An antibody Fv against a selenocysteine-specific elongation factor

The surface covered by this binder lay toward the C-terminal end of its target, where short strands and loops met the ends of helices, and where charged side chains sat beside hydrophobic ones. The target was a selenocysteine-specific elongation factor from a bioreactor metagenome, possibly just one domain of it. All the structures were predictions, and every effect on binding was computed from them rather than measured.

The target sequence: MKEEIIKEFKNLKFSPPKYTDMVAKQKDKAGFKMVYDSLIDQSIIIRLNEECTLLNEDYNSGKELIKKYIIENGSIAAGSARELLNTNRKYAVAILEHLDSIKFTKRIENDRVLF

The starting Fv: VH: QVQLTESGPGLVAPSQSLSITCTVSGFSLTSYFVHWVRQPPGKGLEWLVVILNNGKAYYNSALKSRLSISKDNSKSQVFLKMNSLQTDDTAMYYCARGKTMDYWGQGTTLTVSS VL: DIELTQSPATLSVTPGDSVSLSCRASQSVSDFLHWYQQKSHESPRLLIKYASTLESGIPSRFSGSGSGTDFTLSINSVETEDFGMYFCQQDKYTPPTFGGGTKLEIK

Predicted structure:
């Protein structure tokens, strides 16, 4: 179960389904929740908000891609981040907001620069 | 030694345009942001605009229709233009460096009066 | 726009006193709150960045605290060169905004 969850996150990279969609497909919902929460506690997956969780290694890869983009272009908009990471707006915004919160990026209007 | 110096016309008539220049030394405009901030006499500070190291600009939305900013990196100069001046645009105008505005110029006074 | 309310408007003290200046934001700005000093006929000077980080070259008698909506600048043992205006400024939201200031004056 743990290894299967990790494999699903690896396949979906920057657009995994939200927890409620994943748990709805499980026969053992309580067991799934326990394993899922343990992956967060172990920092194998990172929860950005209630609807966005991804593999921690993919989050770190995305962070470096965004950094490189900003160095080359001066700033990044949410739409450019979505395209850069090949994801949707929900995940692009969630990642950018988390990067703001850790002082990796700084928001100016709807764009980000490096902190 | 980091230094910013503002220069402008001092006195202008209502409805005319302001052009002020920030001349910088001790750092490169290709590496730092520059802000414009104004302070009416005896009042608080109002942020106007920032120009990024790559030349992209972000304006205070309340003033955006009247402001434009540009720079010449090779001359170490940042230019602010403001159109349709009114008497309540009378203020000290400062330029400031960086994301946190760590260095400020001495300011230049603009008086808008007939 | 984020409104920053500073209190008190004026603070009269004797050199050697310790003081605290308040800044309250109309909504959370996290720790994106900075403090500036402006002496008479001078430009603003950055003192504290990100609520509590002392800017290089600023005396250690200055300190900042707070997060979210409530912030404090503290001056331990005020010196004669400290008299002037103090402004808080947020840059979590565009436009960056400034408080109305607190005047620190000699009693």
């Amino acid at each position: 179960m743990k290894e299967e969850i990790i494999k699903e996150f690896k396949n979906l990279k920057f657009s995994p389904p939200k927890y409620t969609d994943m748990v709805a497909k499980q026969k053992d919902k309580a067991g799934f929740k326990m394993v899922y929460d343990s992956l967060i506690d172990q920092s194998i997956i990172i929860r950005l908000n209630e609807e966005c969780t991804l593999l921690n290694e993919d989050y770190n890869s995305g962070k470096e891609l965004i950094k490189k983009y900003i160095i080359e272009n001066g700033s990044i908009a949410a739409g450019s981040a979505r395209e850069l990471l090949n994801t949707n707006r929900k995940y692009a915004v969630a990642i950018l907001e988390h990067l703001d919160s850790i002082k990796f990026t700084k928001r100016i209007e709807n764009d980000r620069v490096l902190f | 030694q980091v230094q910013l110096t503002e220069s402008g016309p001092g006195l202008v008539a209502p409805s005319q345009s302001l052009s002020i220049t920030c001349t910088v030394s001790g750092f490169s405009l290709t590496s730092y942001f520059v802000h414009w901030v104004r302070q009416p006499p005896g009042k608080g500070l109002e942020w106007l605009v920032v120009i990024l190291n790559n030349g992209k600009a972000y304006y205070n939305s309340a003033l955006k229709s009247r402001l434009s900013i540009s720079k010449d990196n090779s001359k170490s100069q940042v230019f602010l233009k403001m159109n349709s001046l009114q008497t309540d645009d009378t203020a000290m105008y400062y330029c400031a460096r960086g994301k946190t505005m760590d260095y400020w110029g001495q300011g230049t006074t603009l008086t808008v009066s007939s | 726009d984020i409104e920053l309310t500073q209190s008190p408007a004026t603070l009269s003290v004797t050199p050697g006193d310790s003081v605290s200046l308040s800044c309250r934001a109309s909504q959370s700005v996290s720790d994106f709150l900075h403090w500036y000093q402006q002496k008479s006929h001078e430009s603003p000077r950055l003192l504290i960045k990100y609520a509590s980080t002392l800017e290089s070259g600023i005396p250690s008698r200055f300190s900042g605290s707070g997060s979210g909506t409530d912030f404090t600048l503290s001056i331990n043992s005020v010196e004669t060169e400290d008299f002037g205006m103090y402004f808080c400024q947020q840059d979590k939201y565009t436009p960056p905004t400034f408080g109305g200031g607190t005047k620190l004056e000699i009693k």

Numbering runs sequentially along each chain. Antibody residues carry the label VH or VL, and unlabelled residues belong to the target.

At the start, VH Phe33 rested on Val113, and VH Tyr58 lay across Ile108, Glu109 and Asp111. VH Lys56 formed a salt bridge with Asp111, while VL Thr94 met Glu109. VL Phe32 and VL Tyr50 packed against Phe115, and VL Asp31 and VL Asp91 paired with Lys103 and Lys106, respectively. Each step was compared with the working design, the best found up to that point.

The first step combined VH Asn54Asp with VL Asp91Pro, and gave a large predicted loss. VH Asn54, in CDR-H2, had hydrogen-bonded to the backbone of Asn73, and VL Asp91, in CDR-L3, had held Lys106. Aspartate lacks the amide donor of asparagine, and proline cannot form a salt bridge. Either could have mattered, but the variant had no reliable pose to inspect.

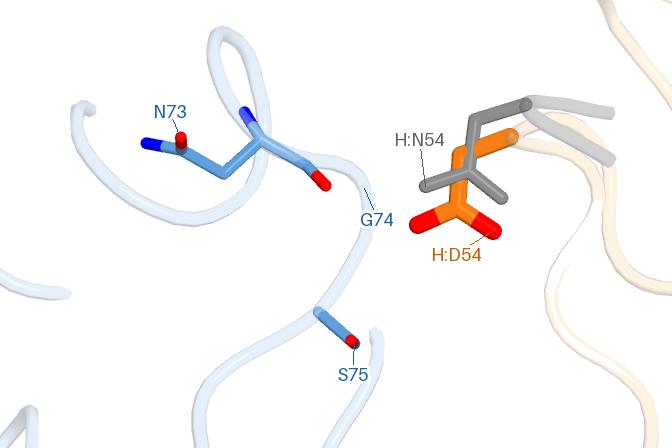
VH Asn54Asp overlaid on the working design's pose near Asn73, Gly74 and Ser75, with the old side chain gray, the new one orange and the target blue. Dashes in these pictures mark polar contacts in a single prediction; a bond that most other predictions lack is treated as absent in the text.

With VH Asn54Ser and VH Tyr58Asp, predicted affinity was far lower, and the model could not settle on a complex. The CDR-H2 tyrosine had supplied both broad packing and a hydrogen bond to Asp111. An aspartate there would remove the ring and bring negative charge toward Glu109 and Asp111, a plausible cause, although the serine might have contributed.

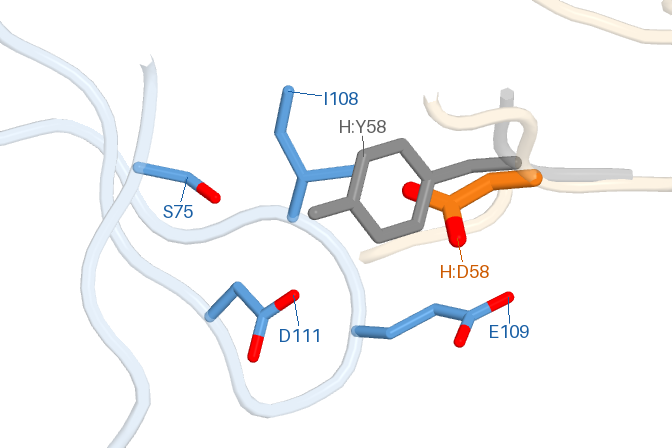
VH Tyr58Asp overlaid on the working design's pose beside Ile108, Glu109 and Asp111.

VL Phe32Tyr, VL Tyr50Trp and VL Asp91Ser together were predicted to be strongly deleterious. Both aromatic residues at Phe115 grew larger while Lys106 lost its acidic partner. With no dependable structure, crowding could not be distinguished from the loss of charge pairing.

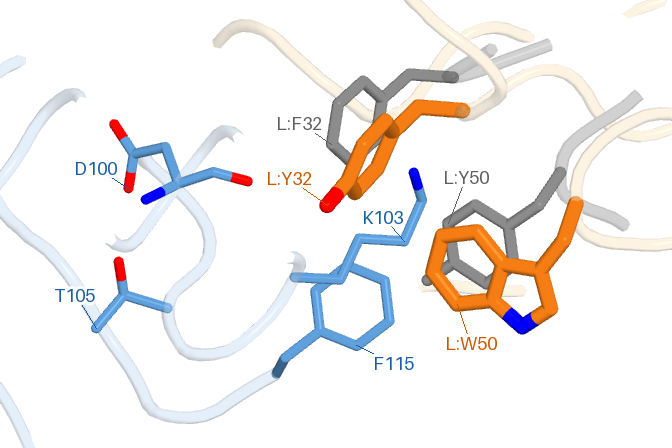
VL Phe32Tyr and VL Tyr50Trp overlaid on the working design's pose near Asp100, Lys103 and Phe115.

VL Tyr50Ser, on its own, was predicted to be neutral. The CDR-L2 ring had packed on Phe115, whereas serine only grazed Phe115 and Lys103. VH Lys99 picked up packing against Leu114, perhaps in compensation. The ring seemed dispensable here, but without a gain the tyrosine stayed.

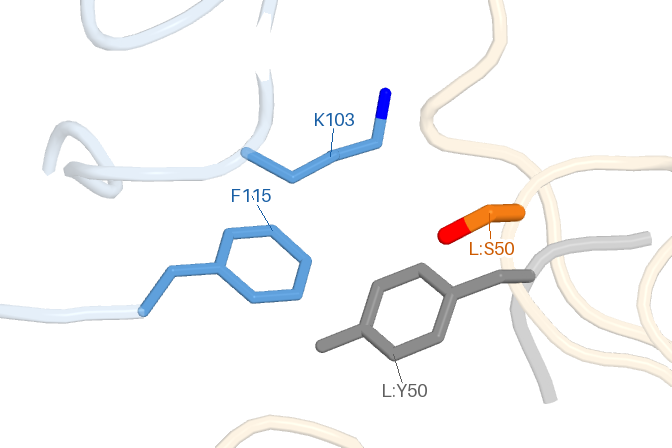
VL Tyr50Ser next to Lys103 and Phe115.

Next came VH Phe33Glu with VL Asp31Tyr, a large predicted loss. In CDR-H1, a charge replaced the ring that had covered the hydrophobic Val113. In CDR-L1, the acid that had paired with Lys103 disappeared. Both looked like chemical mismatches, though no trustworthy pose emerged to show which mattered more.

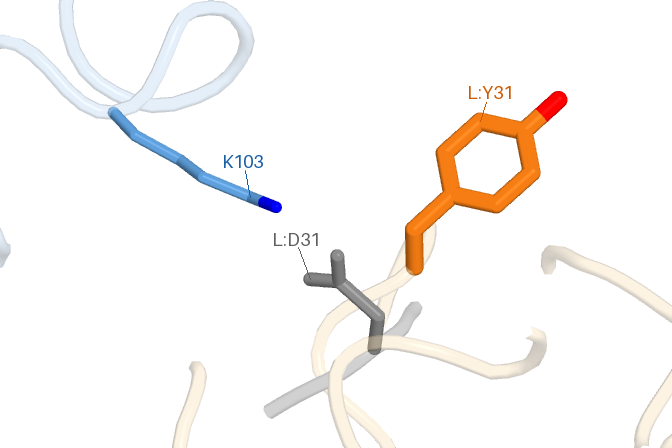
VL Asp31Tyr beside Lys103.

VH Tyr58Ser, VL Tyr50Ile and VL Asp91Ser left predicted affinity much lower, with the binding mode uncertain. Since VL position 50 had tolerated losing its ring, suspicion fell more on the other edits. Serine was probably too small to cover Ile108 and Glu109, and it offered no charge to Lys106.

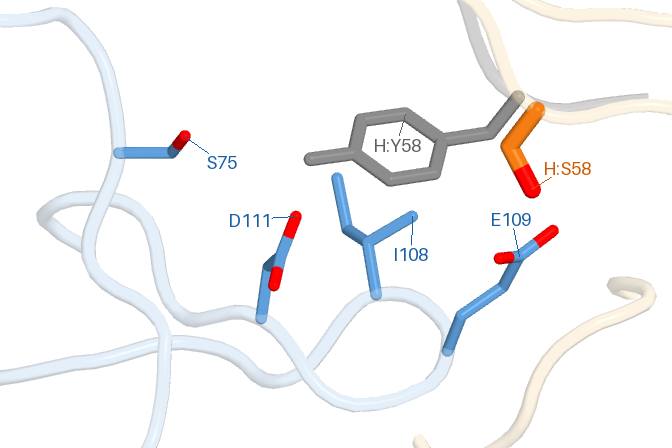
VH Tyr58Ser overlaid on the working design's pose near Ile108, Glu109 and Asp111.

Pairing VH Asn53Ile with VL Ala51Val made no appreciable difference to predicted affinity. These positions sat in CDR-H2 and CDR-L2, yet neither touched the target consistently before or after. The added hydrophobic bulk apparently had nothing to engage, and the starting sequence remained the working design.

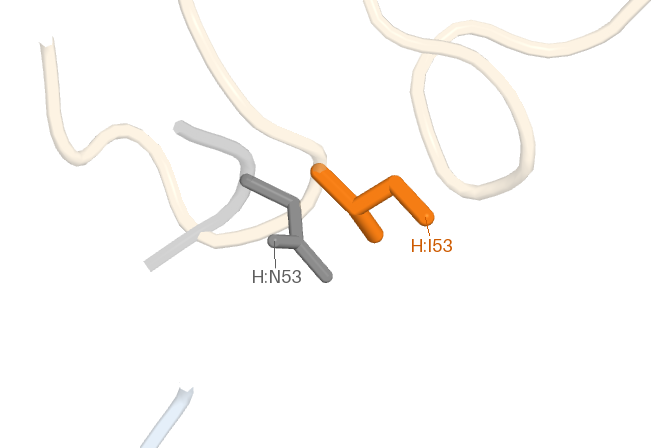
VH Asn53Ile, with no target residue near enough to be drawn.

VH Lys99Ser produced a predicted gain. The CDR-H3 lysine had hydrogen-bonded through its own backbone to Lys106, and had also bonded to the backbone of Leu114. Serine kept the first interaction, gave up the second and packed against Phe115. Elsewhere, VH Leu52 reached Val113 and VL Phe32 reached Asp100. Removing a long, positive side chain from the neighbourhood of Lys106 may have eased repulsion and let the surfaces settle together. This variant became the working design.

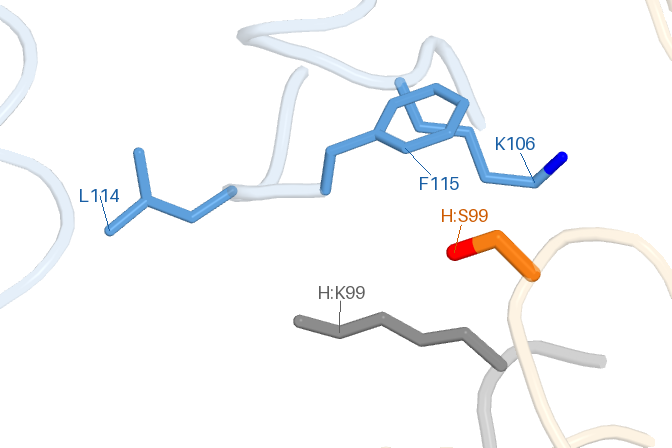
VH Lys99Ser among Lys106, Leu114 and Phe115.

On that background, VH Asn53Glu, VL Phe32Tyr and VL Pro96Tyr were predicted to be neutral. VL Phe32 had been packing on Asp100 and Lys103; tyrosine stayed against Lys103 and hydrogen-bonded to the Asp100 backbone. VL Tyr96, in CDR-L3, brushed Lys106 and Ile108, while VH Glu53 made no lasting contact. VL Asp91 gained a backbone hydrogen bond to Lys106, but VH Ser99 lost its own, along with its Phe115 packing. The changes seemed to cancel, and none was kept.

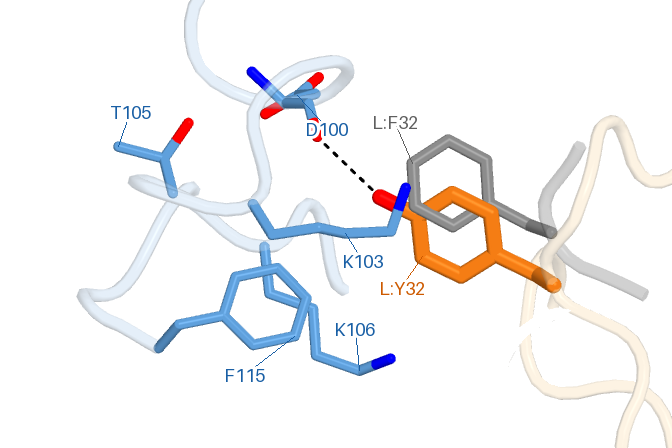
VL Phe32Tyr near Asp100, Lys103, Lys106 and Phe115.

A large predicted loss followed from VL Asp31Glu, VL Phe32Tyr and VL Tyr50Lys. All the original residues had been touching Lys103. Glutamate preserved the charge but lengthened the reach, and the new lysine would put positive charge near Lys103 in place of a ring. Repulsion was a reasonable guess, but the complex was too uncertain to confirm it.

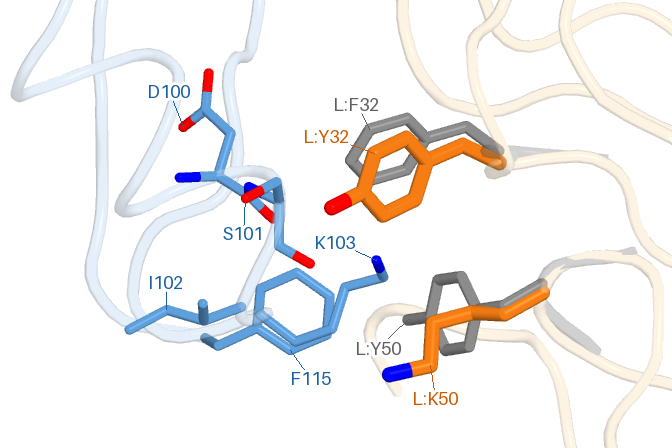
VL Phe32Tyr and VL Tyr50Lys overlaid on the working design's pose near Asp100, Lys103 and Phe115.

VL Phe32Tyr was then tried alone, and was predicted to be deleterious. As before, it packed on Lys103 and exchanged packing on Asp100 for a hydrogen bond to that residue's backbone. The contacts did not readily explain the loss, but they showed that a new hydrogen bond need not improve a design. The edit was set aside.

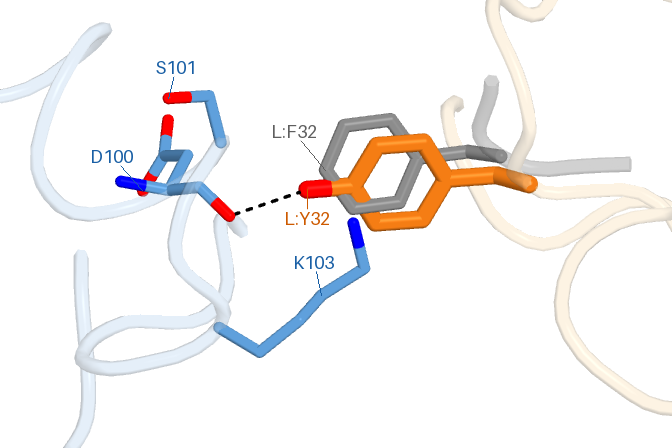
VL Phe32Tyr beside Asp100, Ser101 and Lys103.

VH Asn53Glu, VH Asn54Lys and VL Phe32Tyr left predicted affinity essentially unchanged. VH Asn54 had by now only a faint contact with Gly74, and the longer lysine packed against it. VL Tyr32 again bonded to the Asp100 backbone and extended its packing to Lys106 and Phe115, while VH Glu53 stayed clear of the target. VH Ser99 added a hydrogen bond to Lys106 but left Phe115, and VH Leu52 left Val113. The working design stood.

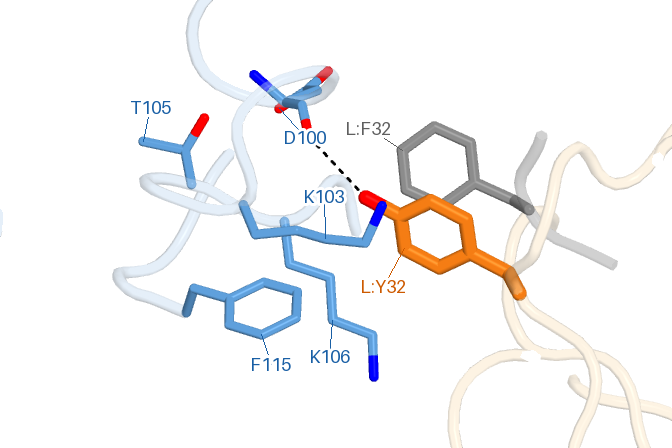
VL Phe32Tyr with Asp100, Lys103, Lys106 and Phe115.

The combination of VH Tyr58Trp, VL Tyr50Arg and VL Asp91Tyr was predicted to be highly deleterious, and yielded no credible pose. It enlarged the ring over Ile108, put a positive side chain near Lys103 and removed the salt bridge to Lys106. Every variant lacking VL Asp91 had fared this badly, though always in company with other edits.

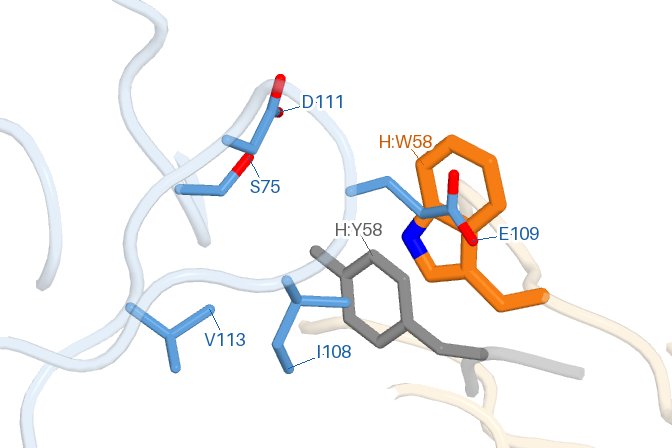
VH Tyr58Trp near Ile108, Glu109, Asp111 and Val113.

With VH Asn54Lys, VL Phe32Tyr and VL Pro96Tyr, predicted affinity was higher. VH Lys54 packed on Gly74, and VL Tyr96 lightly touched Lys106 and Ile108, where proline had made no regular contact. VL Tyr32 now lay against Lys106 instead of Asp100 and Lys103, and VL Thr94 gained a hydrogen bond to Glu109. These changes apparently outweighed the loss of VH Leu52's packing on Val113, and of VH Ser99's backbone bond to Lys106 and packing on Phe115. Because VL Phe32Tyr alone had been a predicted loss, its effect probably depended on its companions. No single edit could be credited, and all were carried forward.

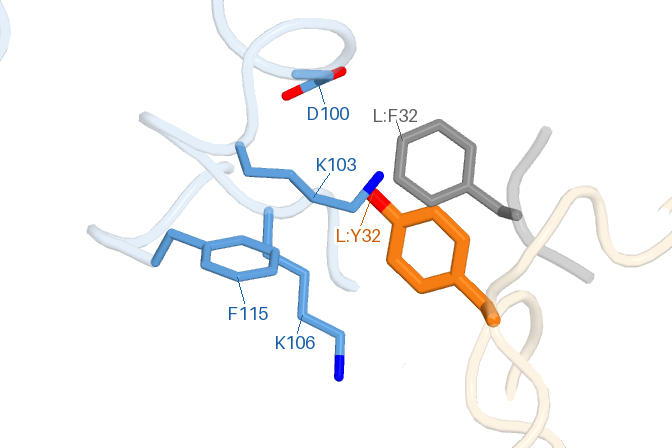
VL Phe32Tyr shown against Asp100, Lys103, Lys106 and Phe115.

VH Phe33Leu brought a predicted loss. Phenylalanine had packed on Val113, whereas leucine made only glancing contact with Val113 and Ile108. New contacts from VH Leu52, VH Lys56 and VH Ser99 did not make up the difference. Hydrophobicity alone seemed insufficient without the reach and flat face of the ring, so phenylalanine was retained.

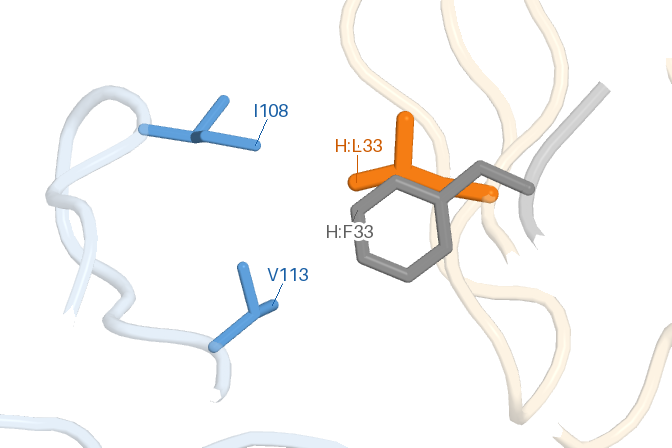
VH Phe33Leu beside Ile108 and Val113.

Taken by itself, VH Tyr58Trp was predicted to be neutral. Tryptophan preserved the packing on Ile108 and Glu109, and replaced the hydrogen bond to Asp111 with packing. This suggested that aromatic coverage mattered more than the hydroxyl, and that the earlier loss involving this edit owed more to its VL partners. The working design kept its tyrosine.

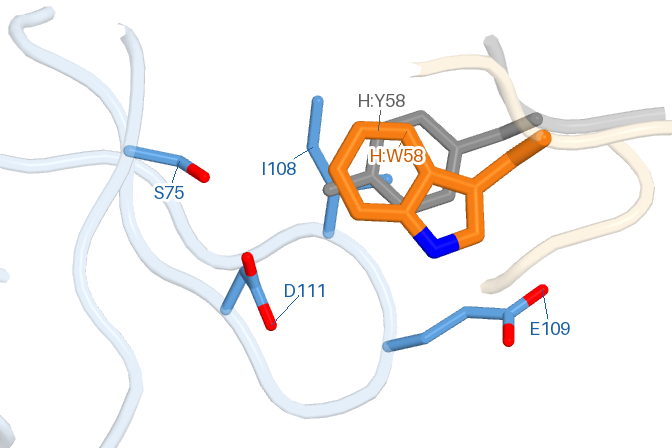
VH Tyr58Trp alongside Ile108, Glu109 and Asp111.

VH Ser99Met with VL Tyr50Phe was predicted to be beneficial. Serine had been hydrogen-bonding to Lys106; methionine instead packed against both Lys106 and Phe115. VL Phe50 covered Lys103 and Phe115 just as tyrosine had. Methionine offers a length like that of lysine without the charge, which may suit a site lined by a phenyl ring and a lysine's hydrocarbon stem. The visible change centred on it, but the edits were not tested separately, and both were kept.

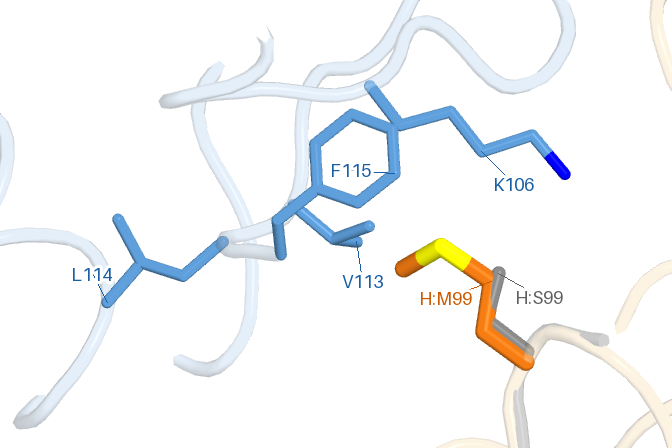
VH Ser99Met among Lys106, Val113, Leu114 and Phe115.

That variant was the best overall, with a confidently modelled interface and a large predicted gain over the start. It carried VH Asn54Lys, VH Lys99Met, VL Phe32Tyr, VL Tyr50Phe and VL Pro96Tyr.

The final Fv: VH: QVQLTESGPGLVAPSQSLSITCTVSGFSLTSYFVHWVRQPPGKGLEWLVVILNKGKAYYNSALKSRLSISKDNSKSQVFLKMNSLQTDDTAMYYCARGMTMDYWGQGTTLTVSS VL: DIELTQSPATLSVTPGDSVSLSCRASQSVSDYLHWYQQKSHESPRLLIKFASTLESGIPSRFSGSGSGTDFTLSINSVETEDFGMYFCQQDKYTPYTFGGGTKLEIK

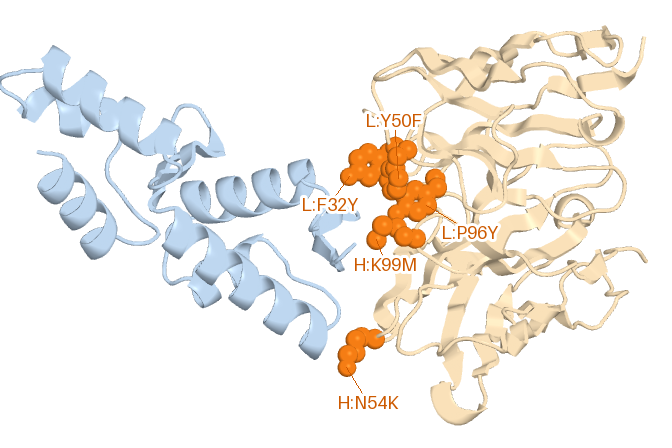
The whole final complex, with the target pale blue, the binder pale orange and side chains that differ from the start as orange spheres.

For this target, the predictions favored uncharged packing around Phe115 and Lys106, supplied by methionine at VH 99, tyrosine at VL 32 and phenylalanine at VL 50. The tyrosine appeared in a predicted gain only alongside VH Lys54, which rested on Asn73 and Gly74, and VL Tyr96. They also favored phenylalanine at VH 33 over Val113, and a large aromatic at VH 58 across Ile108, Glu109 and Asp111.

Around this packing, the favored designs kept complementary polar partners: VL Asp31 for Lys103, VL Asp91 for Lys106, VH Lys56 for Asp111 and VL Thr94 for Glu109, although none of these was tested alone. The predictions argued against shrinking VH Phe33 and, on evidence from combined edits, against replacing either VL aspartate, putting acids at VH 33 or VH 58, or putting positive charge at VL 50. Positive charge at VH 99 was also disfavored relative to the uncharged residues tried.